The site on Sigma-24 from Armatimonadota poses a familiar chemical problem: its largely helical surface mixes hydrocarbon and aromatic side chains with many charged ones. A binder must cover the greasy patches without stranding a charge away from water. Here the candidate is a 63-residue minibinder whose second helix makes most of the contacts. All structures and outcomes below come from computational prediction, and none has been measured.

Target: MLLQTDERELIRRCQLGDREAFGVLFDRYERPVYRYAYHILGDPDEADDIKQDTFVKAYRTLPGFRGECSLLTWLLKIAGNLCRDKIKSRARRSEVGLVPEIEATLFDSGSYGADPAIEVERREMTTTVHRVLSGLPQPQRELIVLRDLQGLSYQEIAQVLNCSVASVKLRLFRARRGFKDRFVSLTNTR

Starting binder: DKIIEKLYKLLEKAKKFYEKFKEERKKNGKSDDYRRFVLKMDEILIAIQPLSAIKAEEKEFEE

Predicted structure:
Amino acid sequence: MLLQTDERELIRRCQLGDREAFGVLFDRYERPVYRYAYHILGDPDEADDIKQDTFVKAYRTLPGFRGECSLLTWLLKIAGNLCRDKIKSRARRSEVGLVPEIEATLFDSGSYGADPAIEVERREMTTTVHRVLSGLPQPQRELIVLRDLQGLSYQEIAQVLNCSVASVKLRLFRARRGFKDRFVSLTNTR
Amino acid sequence: DKIIEKLYKLLEKAKKFYEKFKEERKKNGKSDDYRRFVLKMDEILIAIQPLSAIKAEEKEFEE
Repeated sequence: MLLQTDERELIRRCQLGDREAFGVLFDRYERPVYRYAYHILGDPDEADDIKQDTFVKAYRTLPGFRGECSLLTWLLKIAGNLCRDKIKSRARRSEVGLVPEIEATLFDSGSYGADPAIEVERREMTTTVHRVLSGLPQPQRELIVLRDLQGLSYQEIAQVLNCSVASVKLRLFRARRGFKDRFVSLTNTR
Repeated sequence: DKIIEKLYKLLEKAKKFYEKFKEERKKNGKSDDYRRFVLKMDEILIAIQPLSAIKAEEKEFEE
């Protein structure tokens, strides 16, 4: 409730042109937006671009926001559209359609002083997950990220993707099966 | 399922390391290294959630 009340006030100040309030909005939500874009695009630089573009567009369109969904859901809708446009743009420039190199997601040597055994196991898992996500059709990747990482409800996902709740449920069921099949195939965990 | 149990164990270890590191990173760590670590933790969670959801659905059908 406090977050909802605070969010409503933050939105109101932003809609009145309060730039300091927009800075608070950015600080609060830039990380979830970046995480979404990163896991969709697989490239930290592209994810930063999507984040910046999302908030530029949010700044310009927030006066028209009527509170029909949470601010996060609304921001992810903007980011999702930009990610989809980015992927289409890649396809037009390159008919190969190769998944971007995931170098930035590689865990470089465990420089954080973590337990070496944990680092090896973690690196294997994160490399596998990134390969699985990159191998999924982009719509399925979005569903898994929105539901299983961001924790959005089926209704919120339906708003982000402009589809019915029933469609979300069915498509997510299929996306999770696709994820499992690829994950098991790549890990030899059978 | 052994793989799901492995993922939860790894996630717990990563979460504990992250929380301990959170205060210290503000002093010593680079922003990019911290961001990369957080994203790796996200990837473990992404693996756990869909597999757990499928397992829950399979158990429901068995009843």

Each trial makes substitutions in the incumbent, the best design so far, and is judged against it. Trial 1, A47I, gives a predicted loss. The binder's A47, on helix 2, rests against target F183. Isoleucine offers more hydrocarbon, but it branches close to the backbone and may fit awkwardly here. The variant cannot be placed with confidence, so this is only an inference.

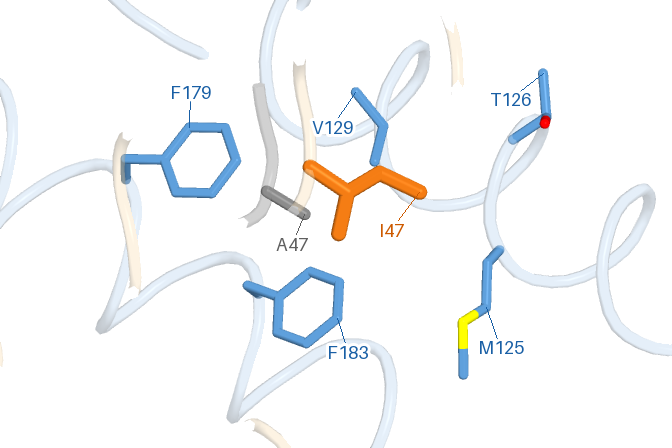
Binder substitution A47I beside target M125, V129 and F183, with the old side chain gray, the new one orange and target residues blue. Dashes in these pictures mark polar contacts in a single prediction; the description keeps to bonds found in a majority of the models.

In trial 2, L39E leaves the prediction essentially unchanged. Binder L39, also on helix 2, lies against target Y34, R35 and Y38. Trading it for a charged side chain has little effect, although without a reliable pose we cannot say what the glutamate touches.

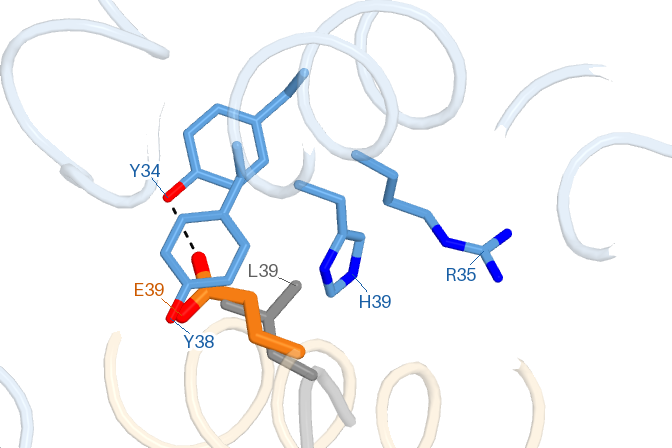
L39E with target Y34, R35, Y38 and H39.

Trial 3 tries P50R, and the result is a predicted loss. The binder's proline sits in helix 2 against target D148, R176 and F179. Arginine could in principle pair with D148, but it is long and brings positive charge near R176. Either feature might hurt, and the pose is too uncertain to decide.

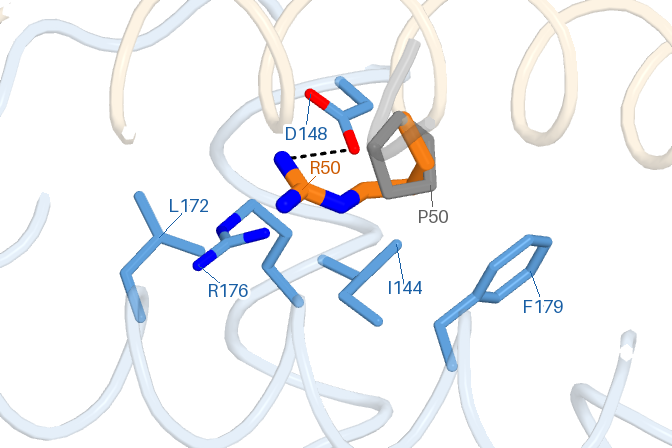
P50R with target D148, R176 and F179.

A47F, in trial 4, brings a predicted gain. Where alanine reaches only F183, phenylalanine spans target M125, V129 and F183. Helix 1 also adjusts: binder A14 now meets M125, while L7 leaves it. Since isoleucine fails at this position, the likely lesson is that the patch rewards the reach and flat shape of a ring more than greasiness alone. A47F enters the incumbent.

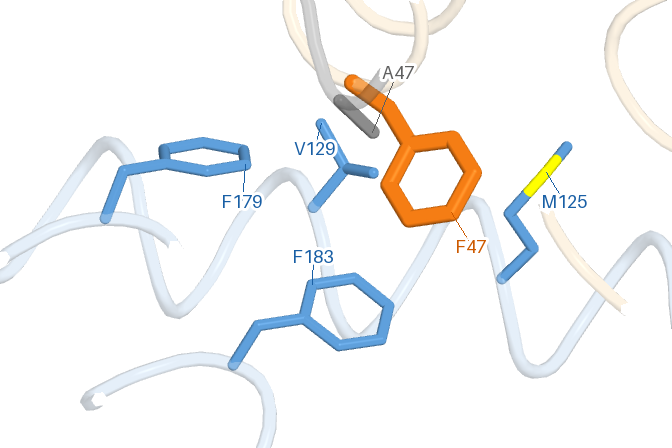
A47F among target M125, V129, F179 and F183.

With Y34L, trial 5 produces a large predicted loss. The binder's own Y34, on helix 2, leans on target R31, and aromatic rings often lie well against arginine. The leucine variant has no dependable pose, however, and that single contact is too little to explain so large a fall.

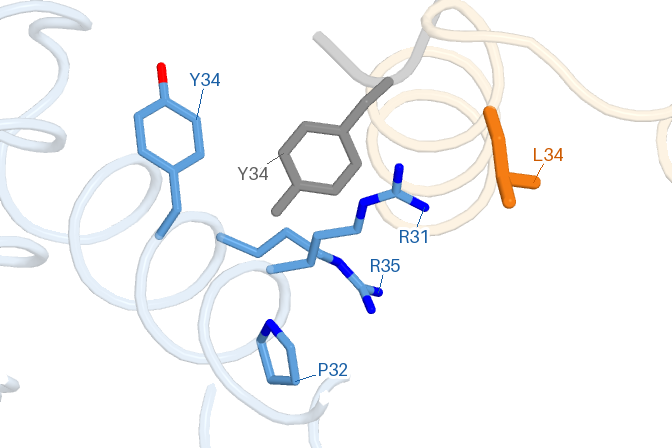
Binder Y34L, laid onto the earlier design's pose, near target R31, Y34 and R35.

Trial 6 makes E43L, for a large predicted gain. In the incumbent, binder E43 on helix 2 only grazes target H39, I102, T126, V129 and H130. Leucine settles against H39, T126, V129 and H130, and binder F17 picks up target M125. Burying a carboxylate costs its surrounding water, so a nonpolar side chain of similar size probably fills this space more cheaply. The incumbent now carries A47F and E43L.

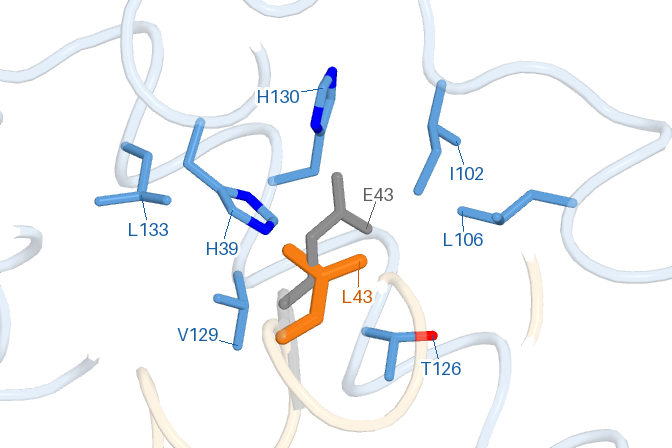
E43L with target H39, T126, V129 and H130.

The prediction hardly moves in trial 7, L39Q. Binder L39 now touches target Y38 and L106, and glutamine keeps only Y38. As with glutamate, a polar replacement is tolerated, suggesting that leucine's packing here contributes little.

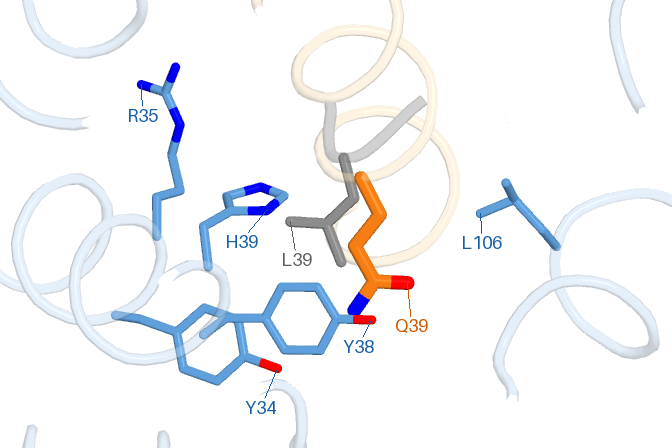
L39Q with target Y38 and L106.

Trial 8, Y34F, is likewise neutral. The binder's ring still rests on target R31, so its hydroxyl appears dispensable. A salt bridge from binder R35 to target D48 disappears without evident cost.

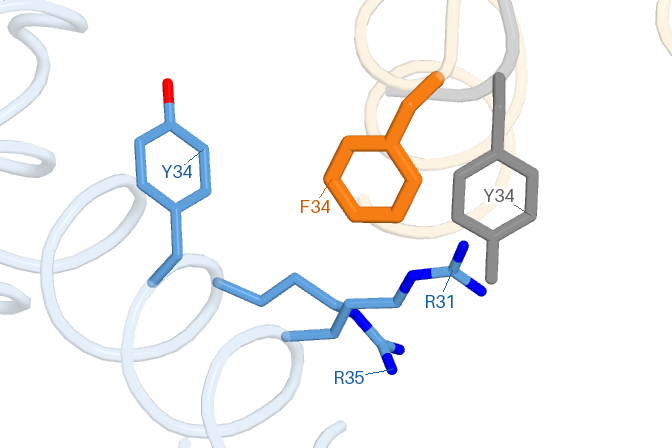
Binder Y34F with target R31, Y34 and R35.

Trial 9 combines R36Y, F47I and E58R and suffers a large predicted loss. All three lie on helix 2. Binder R36 only brushes target T105, L106 and S109, but F47 covers the M125, V129 and F183 patch, and E58 forms a salt bridge with target K180 that arginine cannot make. Losing the ring is a plausible cause, given trials 1 and 4, but the pose is unresolved and the three effects cannot be separated.

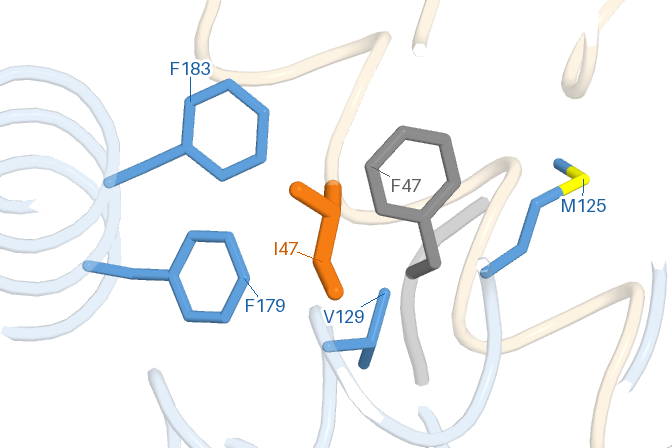
F47I with target M125, V129, F179 and F183.

A large predicted loss also follows K13H, L45F and Q49Y in trial 10. Binder K13, on helix 1, pairs with target E121, while on helix 2, L45 touches target L149 and Q49 touches D148. Histidine is shorter than lysine and usually uncharged, and two new rings may crowd the surface. With no trustworthy pose, none can be singled out.

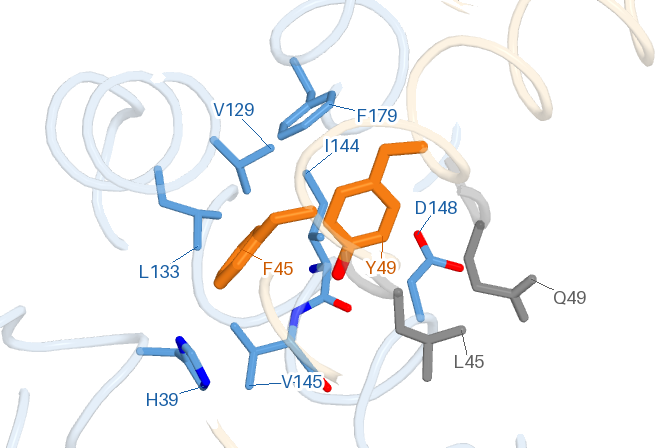
Q49Y and L45F, laid onto the earlier design's pose, near target I144, V145, D148 and F179.

For L39F, trial 11, the outcome is a large predicted loss. Phenylalanine keeps target Y38 and trades L106 for the loop residue F107, which does not by itself explain the drop. Because glutamate and glutamine are tolerated here, the trouble may be the ring's rigid bulk.

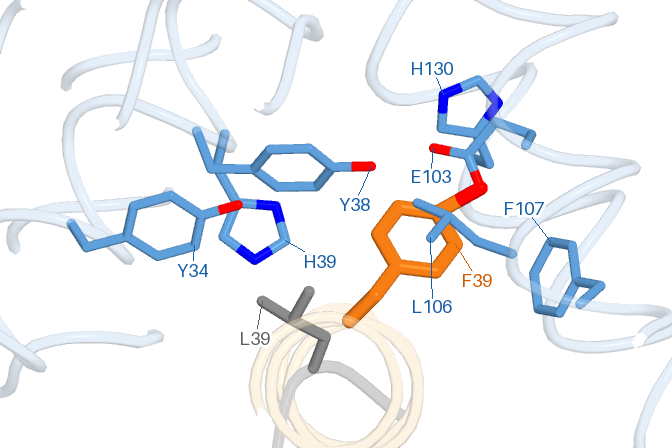
L39F with target Y38, L106 and F107.

In trial 12, K40Q makes no appreciable difference. Binder K40, on helix 2, hydrogen bonds to the backbone of target L106 and lies against F107 and Y112, uncomfortably near the positive R122. Glutamine keeps the backbone bond and adds one to R122, but gives up the aromatic contacts. These changes may roughly cancel.

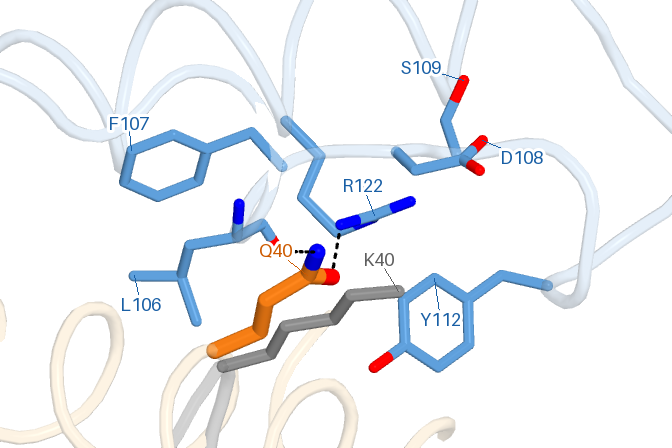
K40Q with target L106, F107, Y112 and R122.

Trial 13 repeats Y34L on the present incumbent, and this time the prediction holds level. Leucine loses target R31 and finds no lasting partner. Elsewhere, binder E24 gains a salt bridge to target R122, while binder E58 loses its bridge to K180. The ring at position 34 is therefore not essential. Perhaps L43 now secures an interface that was fragile in trial 5: a substitution's effect can depend on its background.

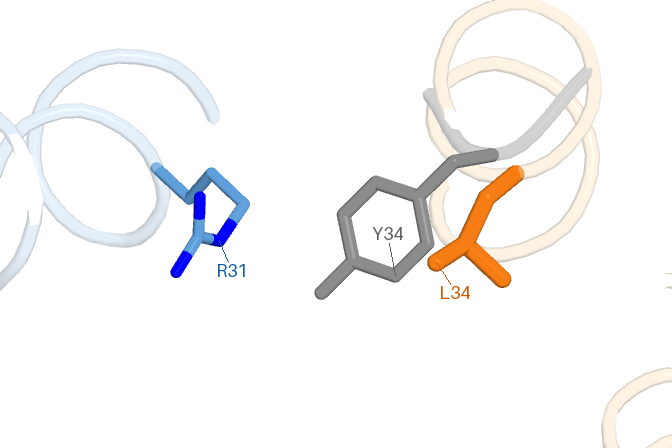
Binder Y34L with target R31.

D33L, R36I and P50K together make trial 14 a large predicted loss. Binder D33 and R36, early in helix 2, have little steady contact with the target, whereas P50 sits against D148, R176 and F179. Lysine there echoes the long, positive arginine of trial 3. Still, the variant cannot be positioned reliably, and the other two substitutions may share the blame.

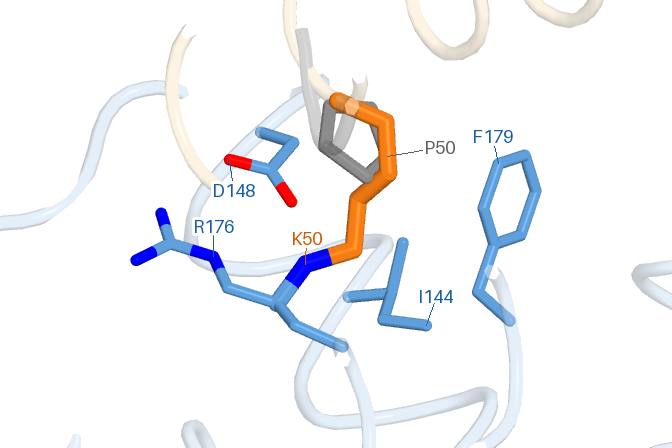
P50K with target I144, D148, R176 and F179.

Trial 15, Q49N, yields neither a predicted gain nor a loss. Like glutamine, the shorter asparagine touches target D148, and it adds a hydrogen bond to that residue's backbone. Such a bond may merely replace one to water.

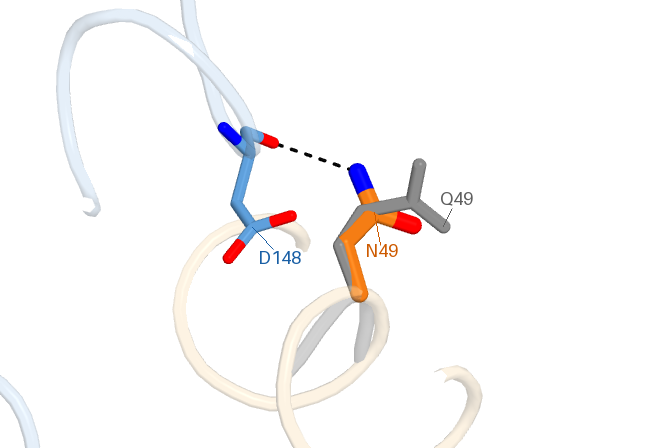
Q49N with target D148.

Q49R in trial 16 is again a draw. Arginine makes the same contact and backbone bond with target D148, but no salt bridge to it. Binder position 49 thus seems to accept polar side chains of quite different lengths.

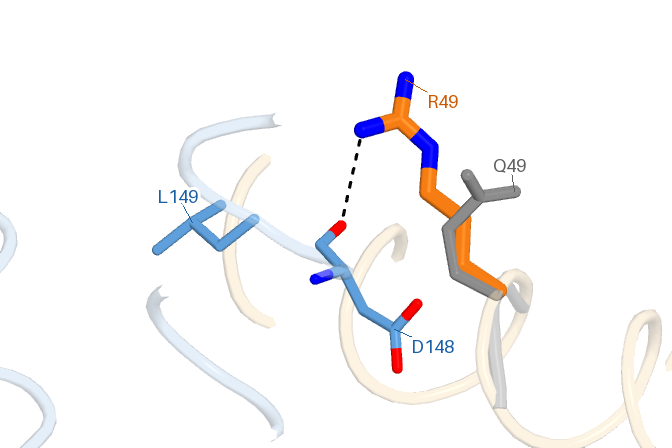
Q49R with target D148 and L149.

Trial 17 joins F21Y, F37L and P50V for a predicted gain. On helix 1, binder Y21 lies against target R122 as phenylalanine did, and on helix 2, position 37 has no persistent target contact before or after. Valine keeps proline's partners, target D148, R176 and F179. It is similarly compact and nonpolar but restores the backbone NH that proline lacks, which may steady the helix. Elsewhere, binder L7 gains target V184, while binder I46 loses H39 and V129. The credit belongs to the set, and all three are kept.

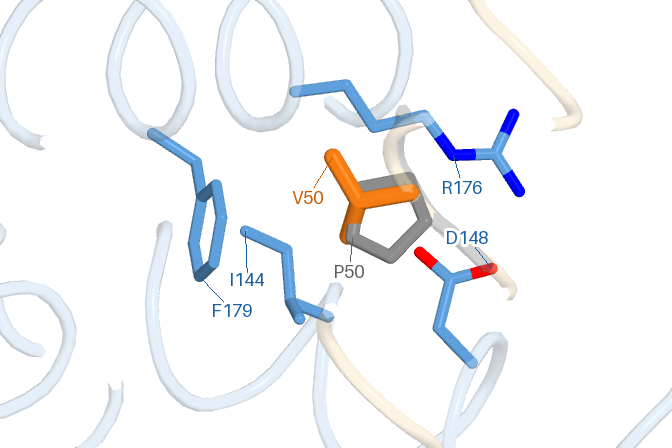
P50V with target I144, D148, R176 and F179.

This design is the best overall. It carries F21Y, F37L, E43L, A47F and P50V, has a confidently modelled interface, and represents a large predicted gain over the start.

Final binder: DKIIEKLYKLLEKAKKFYEKYKEERKKNGKSDDYRRLVLKMDLILIFIQVLSAIKAEEKEFEE

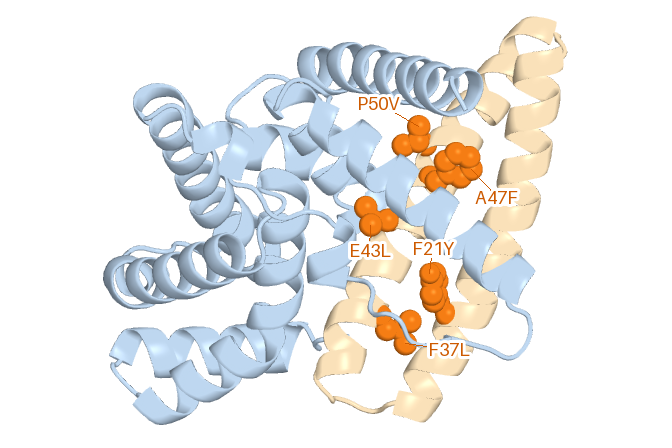
The final complex, with the target pale blue, the binder pale orange and the side chains that differ from the start as orange spheres.

What the predictions favor is a nonpolar stripe along helix 2. The firmest evidence is for leucine at binder position 43, against target H39, T126, V129 and H130, and phenylalanine at 47, against target M125, V129, F179 and F183. Position 50 appears to suit a compact, uncharged side chain, though valine is tested only in combination. Binder L7, L10, A14 and F17 extend the packing from helix 1. Modelled salt bridges surround this core, including binder D42 with target R35 and binder E57 with target R177, but their value is untested.

Binder positions 39, 40 and 49 tolerate the polar replacements tried singly, and the extra hydrogen bonds at 40 and 49 bring no predicted gain. Position 34 can spare its ring in the design carrying L43. The predictions argue against glutamate at 43, isoleucine at 47, phenylalanine at 39 and a long, positively charged side chain at 50.